# Editing a minibinder against a Clostridiaceae HMA domain-containing protein

The target sequence, possibly a single domain of the protein: MKEYSFRVPSMHDETSAKEIASIISGIRGIQDVDVDYQEGTVNVYYDENQVIKDKIKYTVEKKGFKVDD

The starting binder, 93 residues long: SLSEEERRKALEIARRAESAVRRLGASSLSPSQIEAIVAEIREILREASSLSKDALVKAAVRFKRFLEALGVSFNMITRLRKAFRRISKEVVQ

In silico complex, binder last:
């Protein structure tokens, strides 16, 4: 299991945090998503045998959120 | 990867935390009863610090699902996870 940590500068309320958590949780291989919208940070725990980090980033960016890693 | 023993320990830790939260939600607690439950939570977090990262994630996911089943809001769960991370840093010293 691996961890991927990044910031989403536009995530600063509960609504955007729920949306980002939902987007990531829908990817096969995600084990947990820890979102802190007060700090704008996302910590993703994933099974590296099912998903790679780049898919997580791409999926979030495809939904219109800038990822700062 | 997790051994069967480590998986069992992570689940036991999660169950103890759930029990402590349920008891905190009970009515008519005295200040000394509250203090005892809080001390138990700190001890649970201290024991959790010996788990591998994989085991901690399993315990955390189970605990999150428990809070969701109780109807705890997304915002409150986020605040609790942040608070537990801070407490865990304190008890690891």
């Amino acid at each position: 299991m691996k961890e991927y940590s990044f910031r989403v500068p536009s995530m600063h309320d509960e609504t955007s945090a729920k949306e980002i958590a939902s987007i990531i949780s829908g990817i096969r291989g995600i084990q947990d998503v820890d979102v802190d919208y007060q700090e704008g940070t996302v910590n993703v725990y994933y099974d590296e045998n099912q998903v790679i980090k780049d898919k997580i980033k791409y999926t979030v960016e495809k939904k219109g959120f800038k990822v700062d890693d | 990867s997790l051994s069967e023993e480590e998986r069992r320990k992570a689940l036991e830790i999660a169950r103890r935390a759930e029990s402590a939260v349920r008891r905190l939600g009970a009515s008519s607690l005295s200040p000394s009863q509250i203090e005892a439950i809080v001390a138990e939570i700190r001890e649970i977090l201290r024991e959790a610090s010996s788990l591998s990262k994989d085991a901690l994630v399993k315990a955390a996911v189970r605990f999150k699902r428990f809070l969701e089943a109780l109807g705890v809001s997304f915002n409150m769960i986020t605040r609790l996870r942040k608070a537990f991370r801070r407490i865990s840093k304190e008890v690891v010293q």

The site on this HMA domain-containing protein centred on strands carrying the acidic residues E3, D32, D34 and D36. Around them, the target offered M1 and Y45, a loop running from Y37 to E39, and a helix bearing E14, A17 and K18. The binder faced this surface with its third and fourth helices.

Every structure and binding outcome here came from computational prediction, and none was measured. Each candidate was made from the best design so far, which we will call the template.

1. We began with two binder edits, D54T in helix 3 and F74Y in helix 4. D54 had rested against target M1, and F74 against target E14, A17 and K18. Adding the pair was predicted to tighten binding, and this candidate became the template. T54 still touched M1, while Y74 kept its neighbours, reached target V35 and Y37, and hydrogen-bonded to the V35 backbone. The new hydroxyl offered a plausible explanation, although the two edits were never separated.

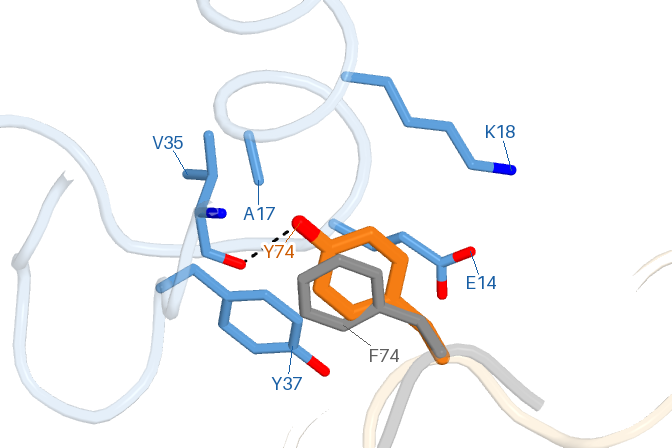
F74Y with target E14, A17, K18, V35 and Y37, showing the old side chain in gray, the new in orange and target residues in blue. The close-ups each come from a single predicted structure, whose polar contacts are dashed; only those that persist from model to model count as bonds in the text.

2. Next came K82W, in helix 4, where the lysine had formed salt bridges with target D36 and E39. Predicted engagement fell relative to the template, so K82 stayed. The candidate could not be placed on the target with confidence. A bulky, neutral ring was probably a poor substitute for a positive charge between two carboxylates.

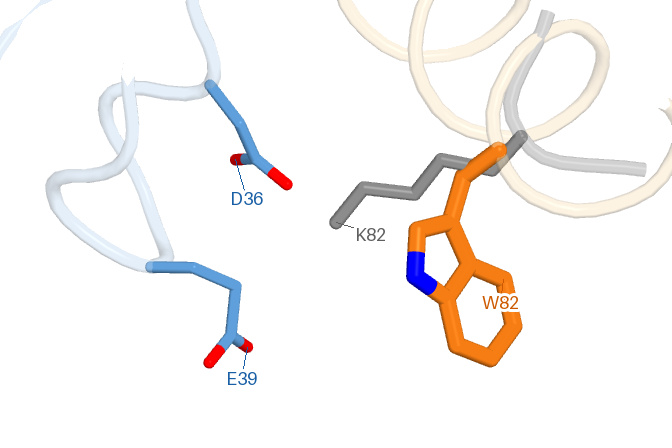
K82W with target D36 and E39.

3. R85K exchanged one positive side chain for another in helix 4, where the arginine had paired with target D34. With the template as the baseline, computed affinity was about the same, and the edit was not kept. The lysine preserved the salt bridge and touched target Y45, while binder T54 left target M1. Either positive group seemed able to serve here.

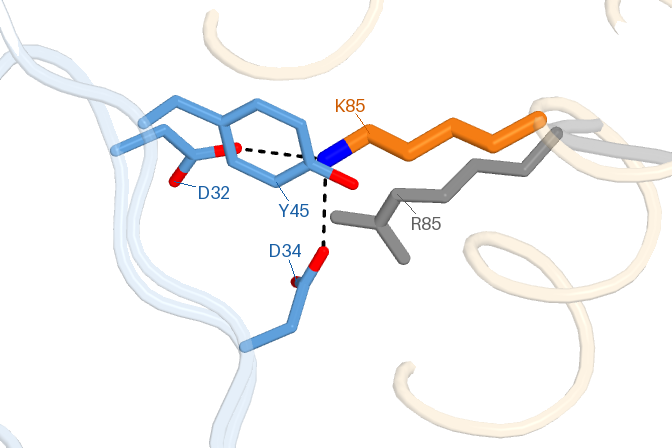
R85K with target D32, D34 and Y45.

4. Y74V removed the ring that had lain against target E14, A17, K18, V35 and Y37. This edit was expected to weaken binding, and the template stood. No reliable pose emerged. Valine was presumably too short to span that patch, and it had no hydroxyl to offer the V35 backbone.

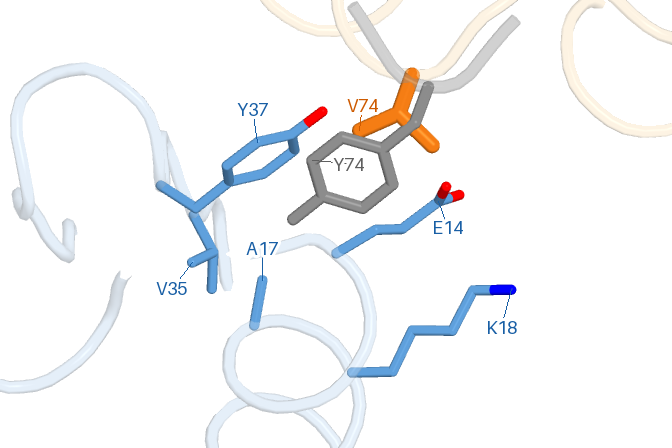
Y74V with target E14, A17, K18, V35 and Y37.

5. Over in helix 3, V61P replaced a valine that had leaned on target D32. Modelled engagement dropped far below the template's, and V61 was retained. The binder's position on the target became uncertain. Proline lacks the backbone amide hydrogen that a helix relies on, so the damage may have extended well beyond one contact.

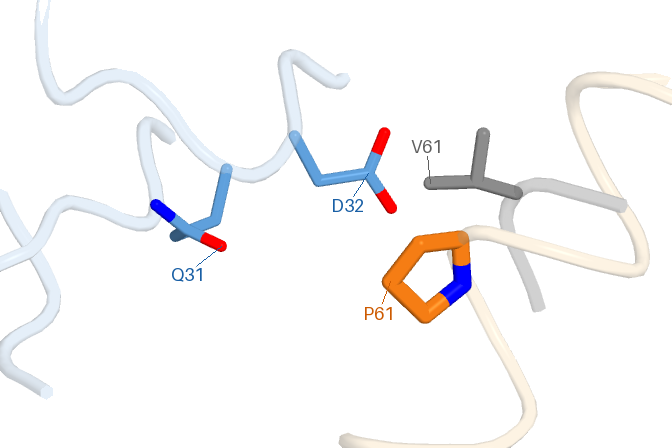
V61P with target Q31 and D32.

6. T78K put a positive charge into helix 4, where threonine had sat against target D36. Compared with the template, predicted affinity was much lower, and the edit was dropped. There was no dependable pose to inspect. Lysine beside aspartate might sound attractive, but the space that held a compact threonine may have been too small for it.

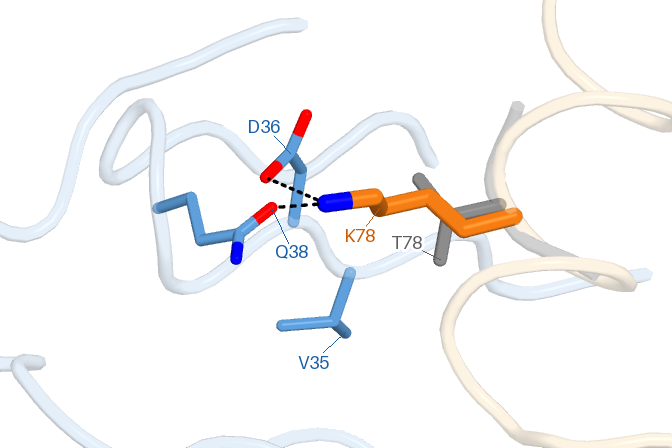
T78K with target V35, D36 and Q38.

7. This candidate combined K53I and Y74N. K53, in helix 3, had touched target M1, while Y74 had reached from the target's helix to V35 and Y37. Adding both was predicted to make binding far weaker, so neither was kept. The complex had no convincing arrangement. Losing the aromatic ring was a likely cause, given Y74V, but K53I could also have contributed.

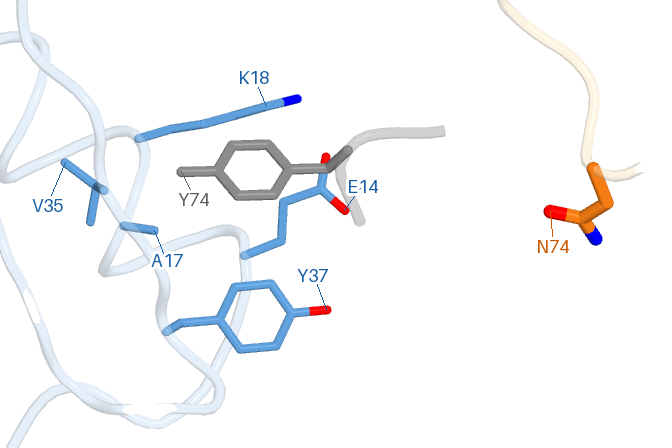
Y74N with target E14, A17, K18, V35 and Y37.

8. V61I and R85G changed the valine beside target D32 and the arginine paired with target D34. Their computed effect was a large loss of engagement, and the template was unchanged. No trustworthy pose was found. Glycine removed a charge and may have loosened helix 4, while isoleucine may have crowded D32; we could not tell these effects apart.

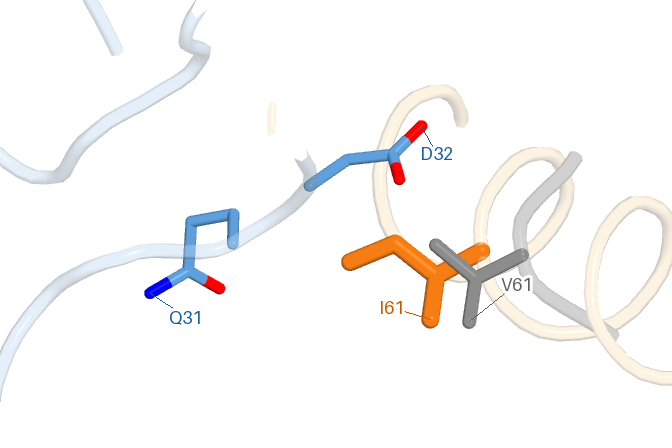
V61I with target Q31 and D32.

9. A26G took us to helix 1, where the alanine had made no steady contact with the target. Against the template, predicted affinity rose greatly, and the edit was carried forward. G26 made no steady contact either, but elsewhere binder V57 regained target M1, binder K58 hydrogen-bonded to target Q31, and binder K89 formed a salt bridge with target E3. The helices may have settled differently, although no contact at position 26 explained the gain.

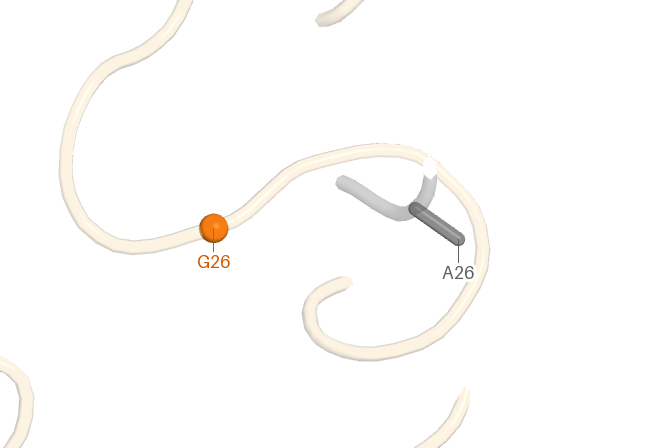
A26G, with no target residue near enough to be drawn.

10. N75M and K82H both fell in helix 4. N75 had hydrogen-bonded to target Y37, and K82 had bridged target D36 and E39. Together the edits were expected to weaken binding greatly, and both were discarded. M75 only grazed target Y37 and Q38, H82 only grazed target D34 and D36, and the contacts just gained by binder V57 and K58 disappeared. The lost polar interactions probably mattered, in unknown shares.

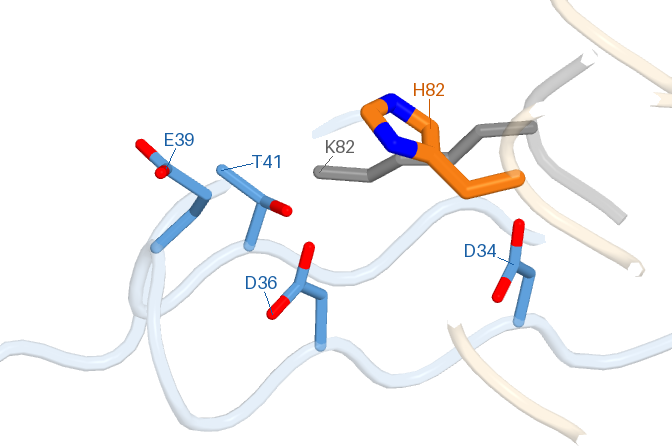
K82H with target D34, D36, E39 and T41.

11. R81M removed a helix 4 arginine that had formed salt bridges with target D32 and D34. Modelled engagement improved, and this candidate became the template. M81 held no steady target contact, but binder K64 gained a salt bridge to D34, and binder Y74 settled against target V35. Perhaps R81 had been one positive charge too many, competing with binder K64 and R85 for the same aspartates.

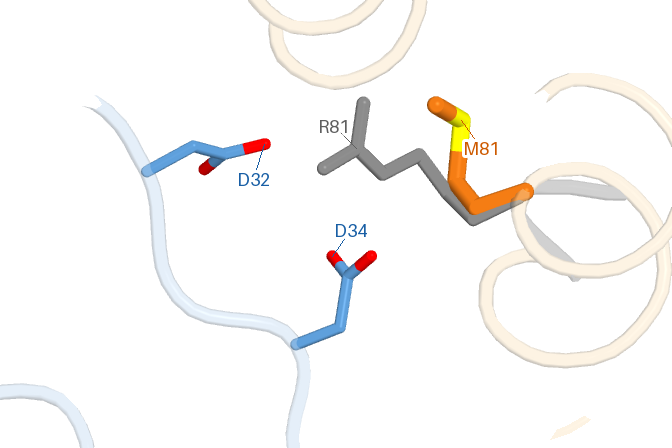
R81M with target D32 and D34.

12. R85M made the same exchange one helical turn along, where the arginine by now paired with target D32 and D34 and lay against Y45. With the template as the baseline, predicted affinity fell steeply, so R85 stayed. The candidate had no reliable placement. Methionine offered length without charge, which suggested that charge was what had let lysine substitute earlier.

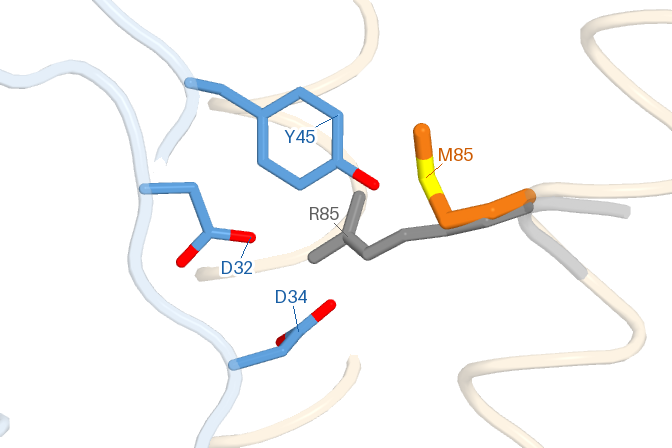
R85M with target D32, D34 and Y45.

13. E47G changed a helix 2 glutamate that had no lasting contact with the target. Adding it was predicted to tighten binding, and it joined the template. G47 found no steady partner either, and binder K58 lost its hydrogen bond to target Q31, so the contacts did not explain the result. Removing a negative charge might have eased the approach to an acidic surface.

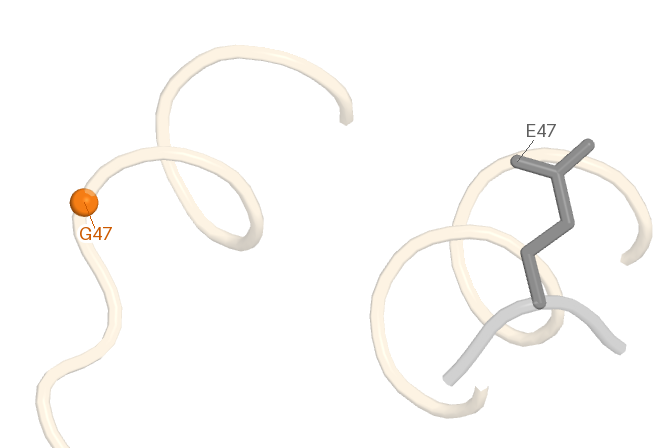
E47G, with no target residue within drawing distance.

14. M81I put a branched side chain where methionine had only brushed target D34. Computed engagement was comparable to the template's, and M81 remained. Isoleucine brushed D34 just as lightly. With so little contact, the shape of a neutral side chain here seemed to matter little.

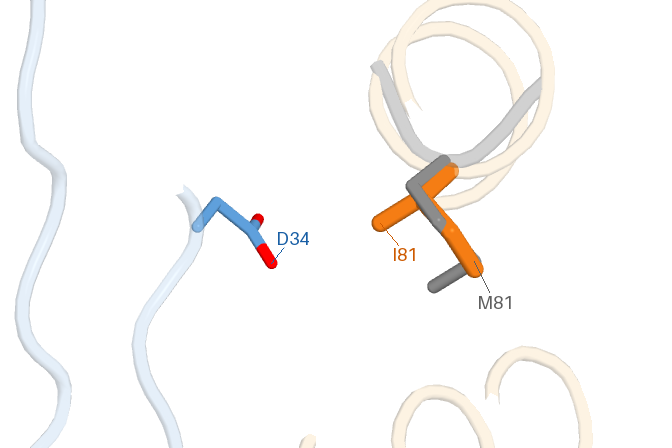
M81I with target D34.

15. R85I placed isoleucine at the position that had engaged target D32, D34 and Y45. Relative to the template, predicted affinity was far lower, and the edit was set aside. No pose could be trusted. As with methionine, a hydrophobic side chain apparently could not replace a positive group beside two aspartates.

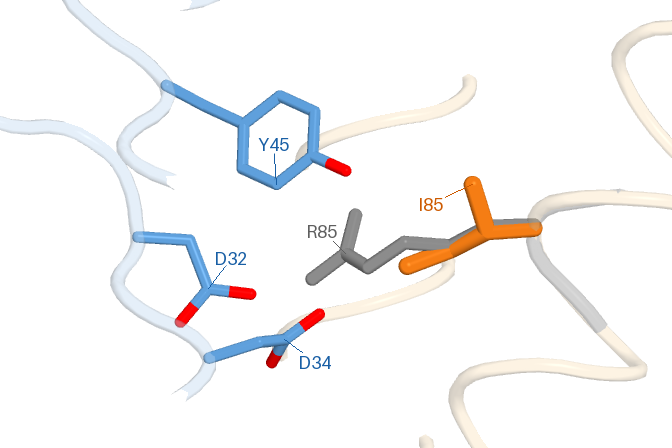
R85I with target D32, D34 and Y45.

16. K82H now came alone, replacing a lysine that had lain against target D36 and formed a salt bridge with it. The edit was expected to weaken binding, so K82 stayed. Histidine made a hydrogen bond to D36 in place of those contacts. Being shorter and mostly uncharged at neutral pH, it was probably a poorer partner for the carboxylate.

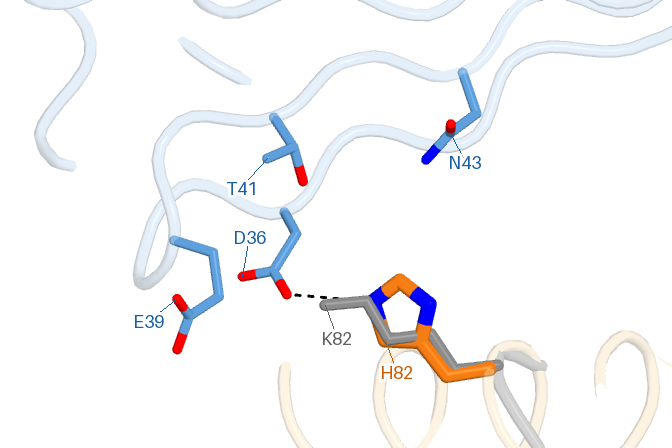
K82H with target D36, E39, T41 and N43.

17. R85T offered a small polar residue in place of the arginine that had reached target D32, D34 and Y45. Modelled engagement was sharply reduced, and the template stood. The binding arrangement was again uncertain. A hydroxyl appeared to be no substitute for reach and charge; of the replacements tried here, only lysine had held level.

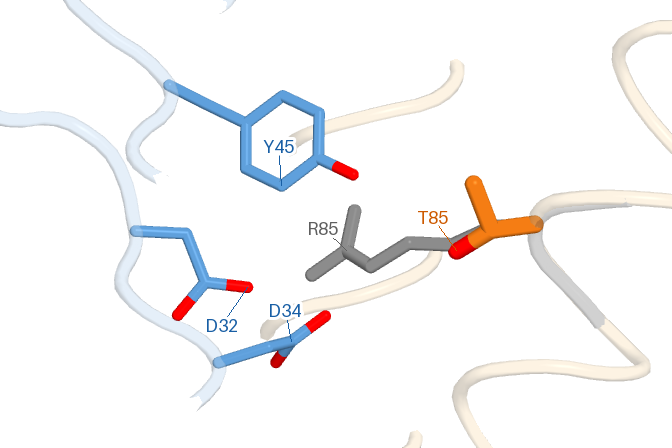
R85T with target D32, D34 and Y45.

18. V61L and T78S altered the valine resting on target D32 and the threonine resting on target D36. Against the template, computed affinity was far lower, and neither edit was kept. L61 merely skimmed target Q31 and D32, and S78 did the same at V35 and D36. One or both positions probably depended on the close fit of a compact, branched side chain.

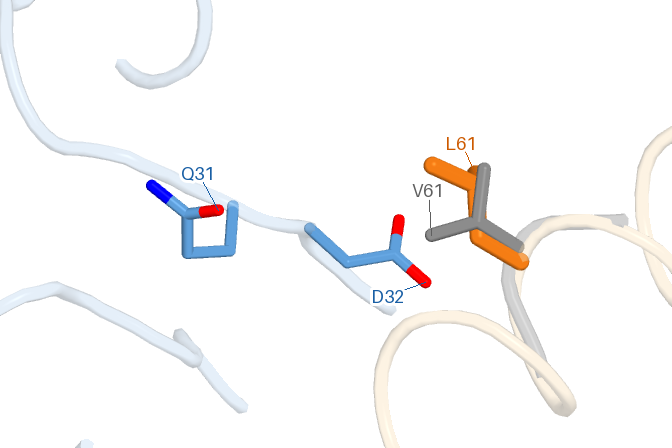
V61L with target Q31 and D32.

The best design overall was candidate 13, which carried A26G, E47G, D54T, F74Y and R81M. It was predicted to bind far better than the starting binder, and its interface was modelled with confidence.

Its sequence: SLSEEERRKALEIARRAESAVRRLGGSSLSPSQIEAIVAEIREILRGASSLSKTALVKAAVRFKRFLEALGVSYNMITRLMKAFRRISKEVVQ

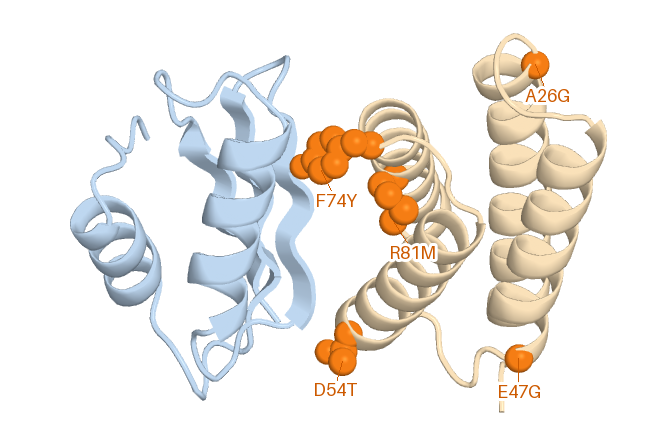
The final complex, with the target in pale blue, the binder in pale orange and side chains that differ from the start as orange spheres.

So what did this target want? The predictions favored long, positive side chains placed against its acidic strands: binder K64 and R85 at target D32 and D34, K82 at target D36, and K89 at target E3. The evidence was strongest at position 85, followed by 82, while 64 and 89 were never edited. More charge was not always better, since neutral methionine was preferred to arginine at 81 and threonine to lysine at 78.

Around those charges, the favored binder had tyrosine at 74, with its ring between the target's helix and Y37 and a hydrogen bond to the target's V35 backbone. Binder N75 hydrogen-bonded to target Y37, compact V61 and T78 fitted against the aspartates, and binder K53, T54 and V57 covered target M1. Glycines at 26 and 47 also helped, apparently indirectly. The predictions argued against neutral residues at 82 or 85, a small side chain at 74, proline at 61, and resizing the snug pair at 61 and 78.